# Fitting a helical minibinder to ThiS

The site on ThiS, a thiamine biosynthesis protein from Synechococcaceae, poses a mixed chemical problem. Its strands carry hydrophobic side chains beside acidic ones, and a neighbouring glycine-rich loop offers mostly backbone. A binder must cover the greasy surface while leaving polar groups with partners.

Target sequence: MSTPVTIQVNGQAVAVSPGQMLTTCLERLGYDLRLVALEFNGAILHRQHWRHTRIREGDVLEVVTIVGGGHLP

Starting minibinder: NPLEEGLSPRNLRRTQIAKRLLRGLHHFPKERAGRKRHLAALRKAARDMKEVIAAAPPKNKPYLKRILSHLRAAIYLVEEIIAAQ

The two are predicted to dock like this:
Amino acid sequence: MSTPVTIQVNGQAVAVSPGQMLTTCLERLGYDLRLVALEFNGAILHRQHWRHTRIREGDVLEVVTIVGGGHLP
Amino acid sequence: NPLEEGLSPRNLRRTQIAKRLLRGLHHFPKERAGRKRHLAALRKAARDMKEVIAAAPPKNKPYLKRILSHLRAAIYLVEEIIAAQ
């Protein structure tokens, strides 16, 4: 069994599986990937890179979401 | 708010505007023109927030930097939504 790592999401500590995919992490936190954007460790992480990004100990995510406006394709 | 103590009245107003714009994402306009207006306001708020951070006491900077981080992510998200129309 792998030891969980701790990350920060919007200033809150979150325990995740080591090497968990970013997209899985966001979905488990309840985000709709069509409606969110994030700053990952101080830089905007463009959506094309999400599928190849794994979570590591100490990663810092600042996540924003939209409601009522629209959807990405 | 203790995390905003030490800001000038001008920079407190800028910070409150940024926070209001971020809350506005939860009631985001459906029309393209409204979305573009929100985007323009977000961009201005981000530029202003850089100045607010630079002038702020060190104790306030981490909090203010997180506001800027959210503004930058919001700008990217709104840009994506407008581009998809």
């Amino acid at each position: 069994m792998s030891t969980p790592v701790t990350i920060q999401v919007n200033g809150q500590a979150v325990a995740v599986s080591p090497g968990q995919m970013l997209t899985t992490c966001l979905e488990r936190l309840g985000y709709d990937l069509r409606l969110v954007a994030l700053e990952f460790n101080g830089a905007i992480l463009h959506r094309q890179h999400w599928r190849h990004t794994r979570i590591r100990e100490g990663d810092v995510l600042e996540v924003v979401t939209i409601v009522g406006g629209g959807h990405l394709p | 708010n203790p995390l905003e103590e030490g800001l000038s009245p001008r920079n407190l107003r800028r910070t409150q505007i940024a926070k209001r714009l971020l809350r506005g994402l939860h009631h985001f306009p459906k029309e393209r023109a409204g979305r573009k207006r929100h985007l323009a306001a977000l961009r201005k708020a981000a530029r202003d927030m850089k100045e607010v951070i630079a002038a702020a006491p060190p104790k306030n900077k981490p909090y203010l930097k997180r506001i800027l981080s959210h503004l930058r992510a919001a700008i990217y998200l709104v840009e994506e939504i407008i581009a998809a129309q």

All structures and binding outcomes here are computed predictions, not measurements. Each variant is made from the current lead, initially the starting design.

## 1. P29N/R66N/E80Q

Does P29N/R66N/E80Q leave binding intact? No, predicted binding is severely impaired. In the current lead, Arg66 and Glu80 form salt bridges with target Glu62 and Arg47, while Pro29 has no steady contact. The variant cannot be placed reliably, perhaps because neutral amides cannot replace those charge pairs.

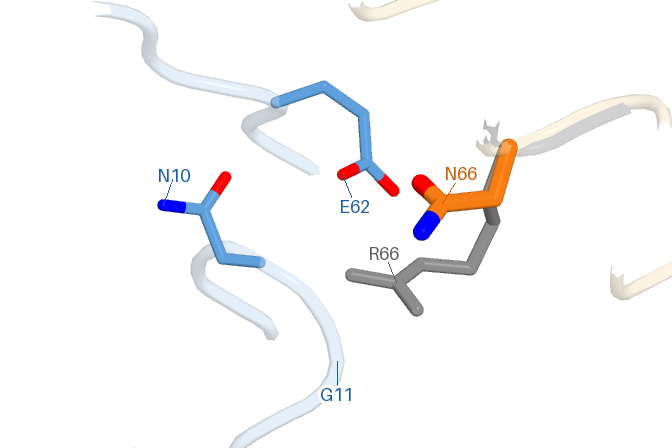
R66N overlaid on the earlier pose, with the old side chain gray, the new one orange, and target Asn10, Gly11 and Glu62 blue. The close-ups each come from a single predicted structure, whose polar contacts are dashed; the text follows the consensus of the predictions, so the two can differ.

## 2. P29N/R35T/L77H

How does P29N/R35T/L77H affect recognition of the target? Modelled recognition suffers badly, leaving no dependable binding arrangement. Binder Pro29 and Arg35 make little contact, but Leu77, on helix 3, covers a hydrophobic patch including target Val36, Val64 and Ile66. Polar histidine may suit that patch poorly.

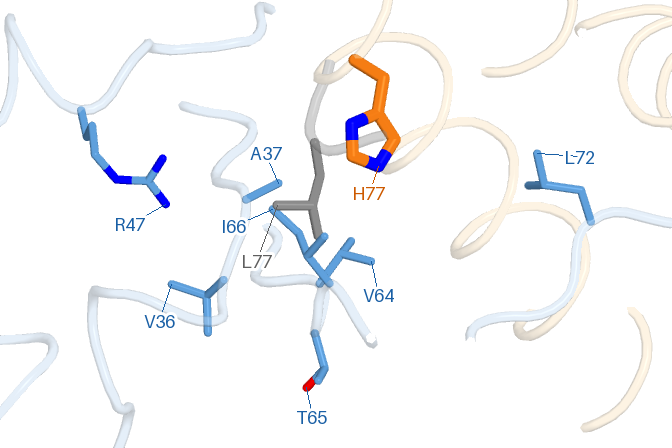
L77H near target Val36, Ala37, Val64 and Ile66.

## 3. H70R

Would H70R be preferred over the current lead? Yes, it is predicted to bind better, and it becomes the current lead. On helix 3, His70 hydrogen-bonds to target Asn10 and Glu62; Arg70 loses those bonds but still lies against Glu62 and Val64. Binder Arg72 gains packing against target Glu39, while Arg66 loses its salt bridge. Extra positive charge may suit this acidic surface, though the contacts do not clearly explain the gain.

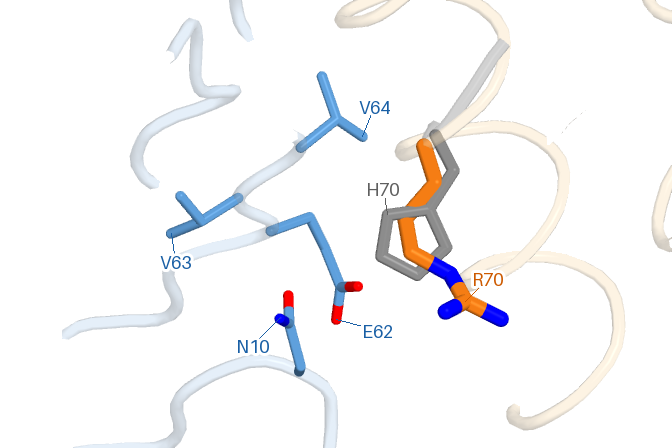
H70R beside target Asn10, Glu62, Val63 and Val64.

## 4. L25V/A73M/E80W

Would L25V/A73M/E80W disrupt binding? Yes, the prediction is severe disruption, with no trustworthy placement. In the current lead, Leu25 touches target Ile66, Ala73 sits against target Leu38 and Val64, and Glu80 meets target Leu72. Methionine and tryptophan may crowd the interface, but the individual effects are unresolved.

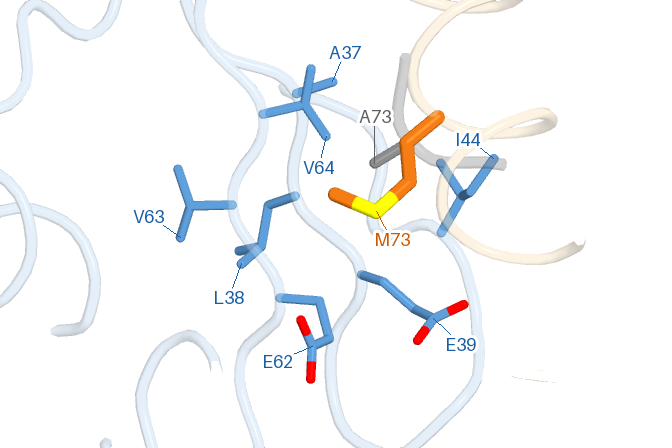
A73M among target Ala37, Leu38, Glu39 and Val64.

## 5. H26R

Is H26R expected to increase affinity? No, a decrease is expected. His26, on binder helix 1, rests against target Val67, which arginine only grazes. Losing that packing may outweigh the new hydrogen bond from binder Arg70 to the backbone of target Asn10.

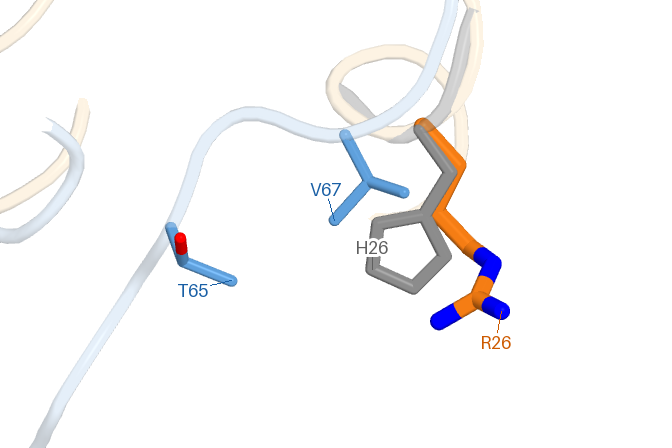
H26R beside target Thr65 and Val67.

## 6. S69H/A73F/L77M

Does S69H/A73F/L77M leave binding intact? No, computed binding is far weaker, and no convincing complex forms. Binder Ser69 normally hydrogen-bonds to target Glu39, while Ala73 and Leu77 face the target's hydrophobic strands. A rigid phenyl ring at position 73 could push helix 3 away, although the other mutations may contribute.

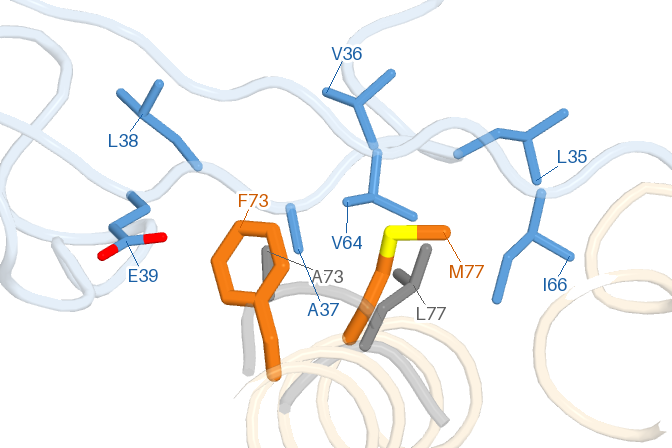
L77M and A73F near target Val36, Leu38, Val64 and Ile66.

## 7. S69N/R70P/L77M

What does S69N/R70P/L77M do to recognition? Predicted recognition falls sharply, and the binder's position becomes uncertain. The mutations replace three contacting residues of helix 3, including Arg70, which lies against target Glu62 and Val64. Proline removes that charge and, lacking a backbone NH, may also distort the helix.

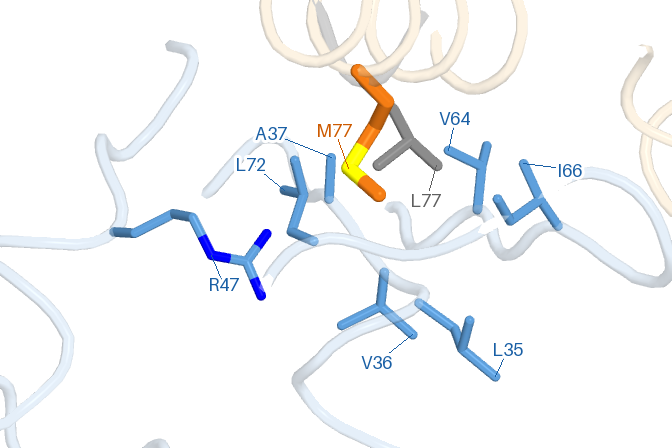
L77M overlaid on the earlier pose, near target Leu35, Val36 and Ile66.

## 8. L25R/R35E/R72A

Would L25R/R35E/R72A be preferred for engaging the target? No, the current lead is predicted to bind far better. The variant, which has no reliable docking, puts charge where binder Leu25 meets target Ile66. It also removes the binder arginines that bond to the target's Gly69 backbone and Glu39 carboxylate. Any of these could be costly.

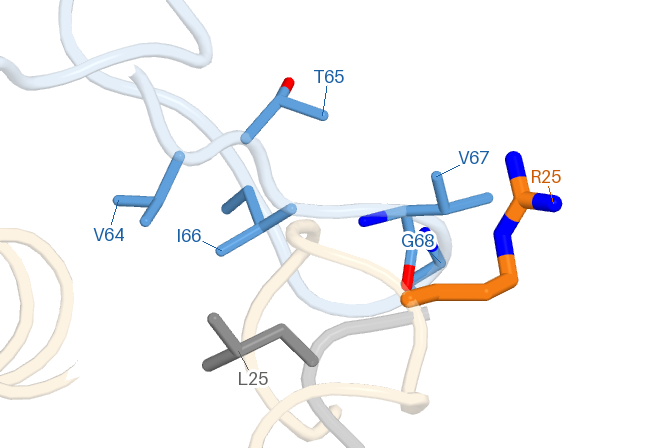
L25R overlaid on the earlier pose, near target Ile66 and Val67.

## 9. S69F/R70V/A73G

Would S69F/R70V/A73G disrupt binding? Yes, modelled binding is heavily disrupted, with no settled arrangement. Hydrophobic side chains replace binder Ser69 and Arg70 beside target Glu39 and Glu62, possibly leaving those acids poorly partnered. Glycine also removes the methyl group touching target Val64 and may loosen helix 3.

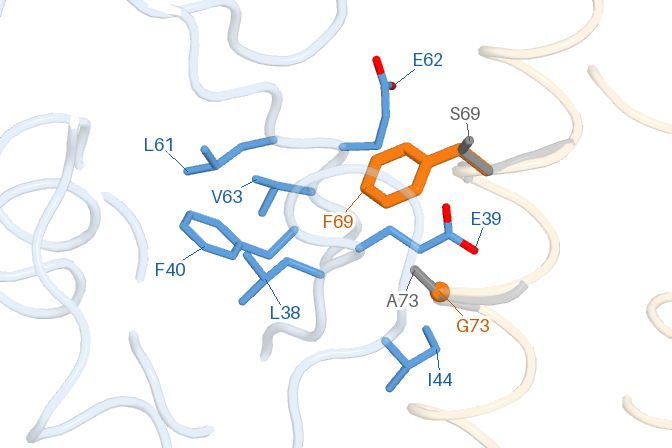
S69F and A73G overlaid on the earlier pose, near target Leu38, Glu39 and Glu62.

## 10. R37A/L64A/S69R

Is R37A/L64A/S69R expected to increase affinity? No, a large decrease is expected, and the new contacts cannot be assigned. Of the original binder residues, only Ser69 steadily contacts the target, at Glu39 and Glu62. Trimming binder Arg37 and Leu64 might weaken the fold, but the contacts do not settle the cause.

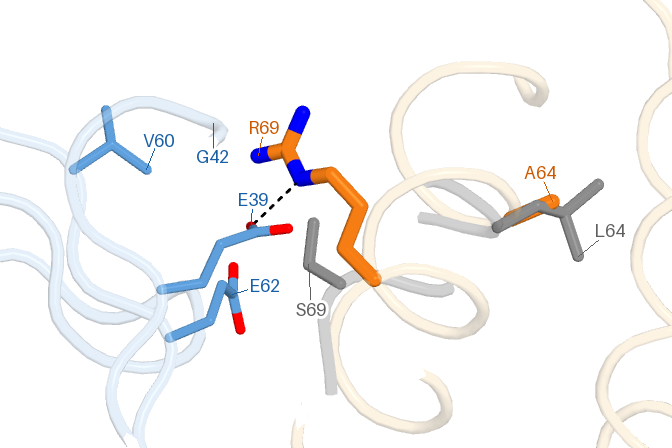
S69R and L64A with target Glu39, Gly42, Val60 and Glu62.

## 11. Q16R/S69R/A73V

Does Q16R/S69R/A73V leave binding intact? Yes, and predicted binding improves, so all three mutations join the current lead. Binder Arg69 forms a salt bridge with target Glu39 in place of serine's hydrogen bond. Val73 keeps alanine's contacts and also reaches target Ala37 and Glu39, while binder Arg16 has no steady contact. Binder Arg66 regains its bridge to target Glu62.

Charge pairing and a snugger fit plausibly contribute, though neither is isolated. The result also suggests that the loss in variant 10 depends on the residues accompanying Arg69.

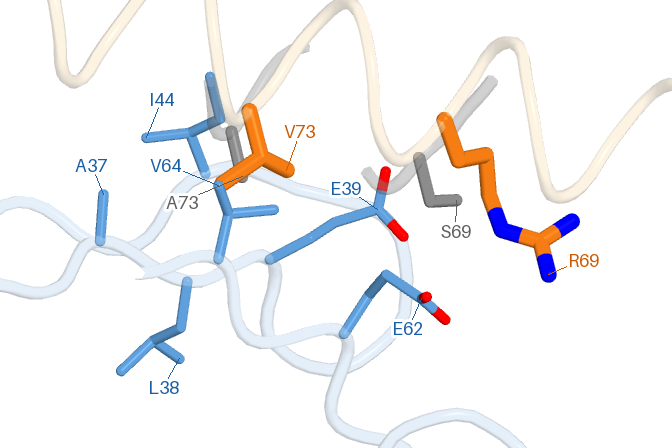
A73V and S69R beside target Ala37, Glu39, Glu62 and Val64.

## 12. F28L

How does F28L affect recognition? Predicted recognition looks essentially the same, and Phe28 stays. This binder loop residue lies against target Ile66 and Gly69 and makes backbone hydrogen bonds to Val67 and Gly69. Leucine merely brushes Ile66, and binder Leu25 and Arg35 lose contacts too. The contacts do not explain why this is tolerated.

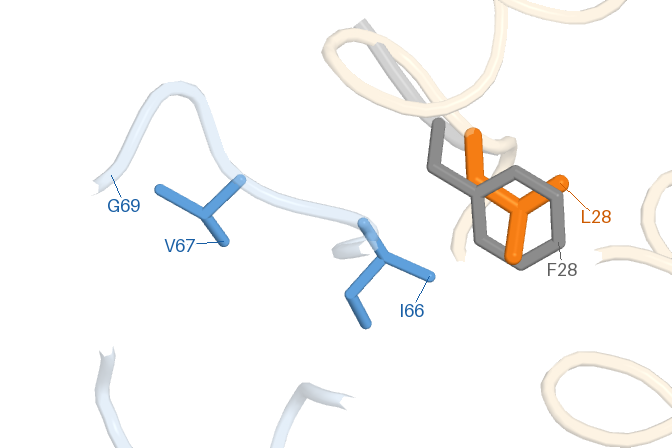
F28L near target Ile66, Val67 and Gly69.

## 13. R43K

Would R43K be preferred over the current lead? No, neither is predicted to bind better, so Arg43 stays. The mutation conserves charge at a helix 2 position with no steady target contact. Binder Phe28 loses its backbone bond to target Gly69 at no apparent cost.

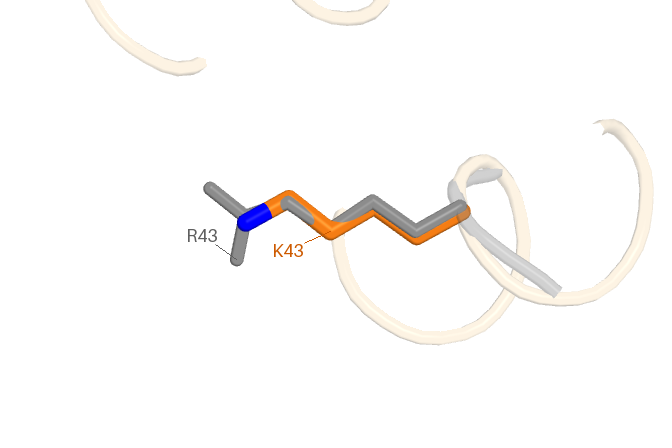
R43K, with no target residue close enough to draw.

## 14. A74F

Would A74F disrupt binding? Yes, computed binding is much weaker. On helix 3, Ala74 scarcely reaches target Val64, whereas phenylalanine presses against Val64 and Ile66. However, binder Leu25 and His26 lose their hold on the target's Ile66–Val67 segment. The ring may win local contact by displacing helix 1.

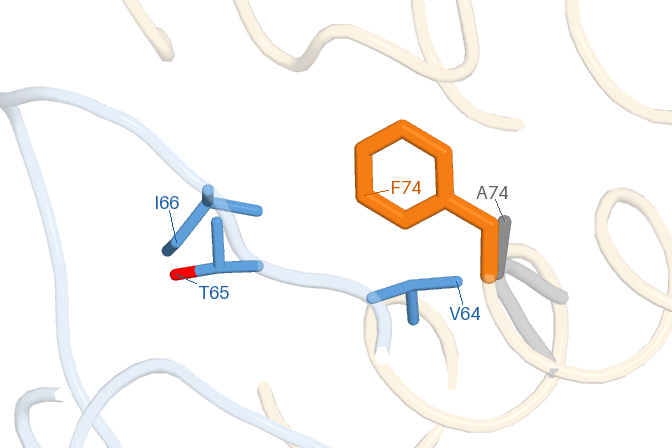
A74F beside target Val64, Thr65 and Ile66.

## 15. K30Q/R35L/R70Y

Is K30Q/R35L/R70Y expected to increase affinity? No, a steep drop is expected, with no credible placement. In the current lead, Arg70 now forms a salt bridge with target Glu62 and hydrogen-bonds to Asn10 and the Val63 backbone. Neutral tyrosine probably cannot reproduce that network. Leucine also lacks the donors that link binder Arg35 to target Gly69; binder Lys30 has little contact to lose.

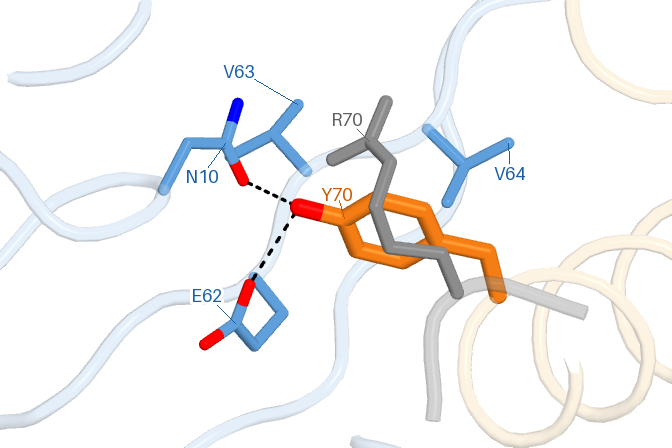
R70Y near target Asn10, Glu62, Val63 and Val64.

## 16. H26W/R66N/V73H

Does H26W/R66N/V73H leave binding intact? No, predicted binding is greatly impaired, and the complex is poorly defined. Binder Arg66 gives up the charge that pairs with target Glu62, and a larger, polar histidine replaces the closely fitted Val73. Tryptophan adds bulk where binder His26 meets target Val67. Each could contribute.

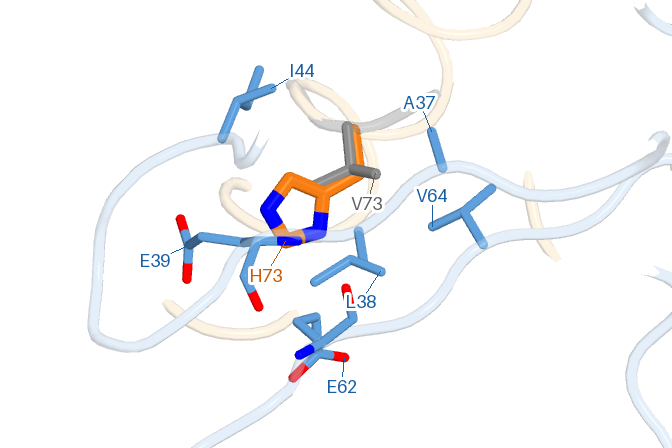
V73H overlaid on the earlier pose, near target Ala37, Leu38, Glu39 and Val64.

## 17. H26R/A33R/L77A

What effect does H26R/A33R/L77A have on recognition? Modelled recognition improves, and all three mutations are kept. Binder Ala77 retains only target Ile66 from leucine's broad patch, position 26 shifts from target Val67 to Thr65, and binder Arg33 has no steady contact. Binder Phe28 and Arg35 trade contacts with target Gly69 for Gly68.

The smaller residue may let the binder settle differently, but no single mutation can take the credit. H26R alone is unfavorable in variant 5, so its effect may depend on context or be outweighed here.

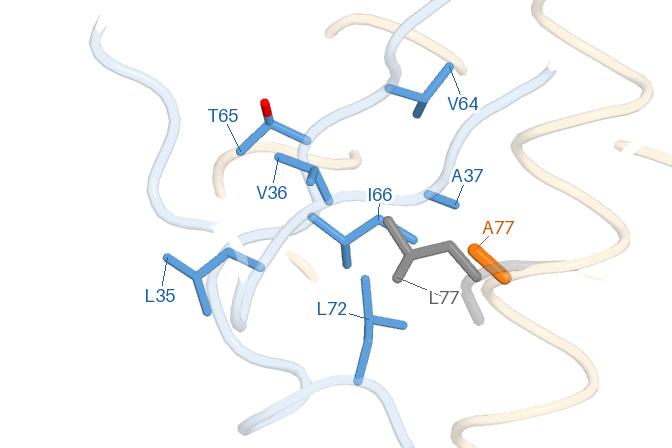
L77A near target Val36, Ala37, Val64 and Ile66.

## What ThiS wants from a binder

Variant 17 is the best design overall and is predicted to bind far better than the start. It carries Q16R/H26R/A33R/S69R/H70R/A73V/L77A, and its interface is modelled with confidence.

Final sequence: NPLEEGLSPRNLRRTRIAKRLLRGLRHFPKERRGRKRHLAALRKAARDMKEVIAAAPPKNKPYLKRILRRLRVAIYAVEEIIAAQ

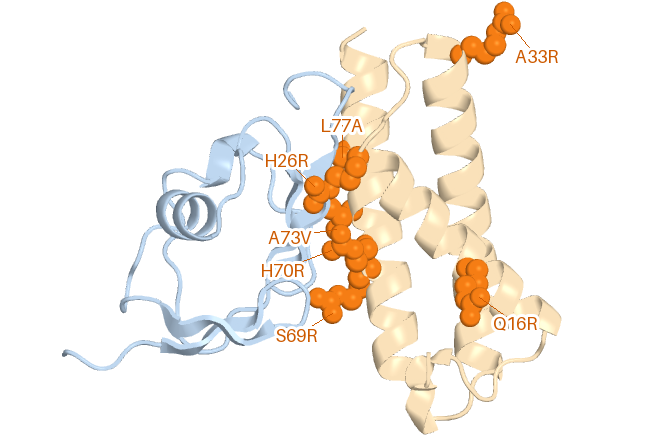
The final complex, with the target pale blue, the binder pale orange and side chains that differ from the start as orange spheres.

The predictions favor a helix 3 that matches each part of the site. Arginines at binder positions 66, 69 and 70 engage target Glu39, Glu62 and Asn10. Further along, compact hydrophobic residues fit: Val73 against target Ala37, Ile44 and Val64, and Ala77 against target Ile66. Binder Tyr76 and Ile81 extend the packing, though neither is varied.

Binder Leu25 and Phe28 cover target Ile66 and pair with the Val67 backbone, while binder Arg35 donates a hydrogen bond to the glycine-rich loop. Leucine is tolerated at position 28.

The clearest thing to avoid is aromatic bulk at binder position 74. With less certainty, because the mutations come in groups, the predictions also disfavor large residues or glycine at 73, proline within helix 3, and removal of the arginines facing the target's acids.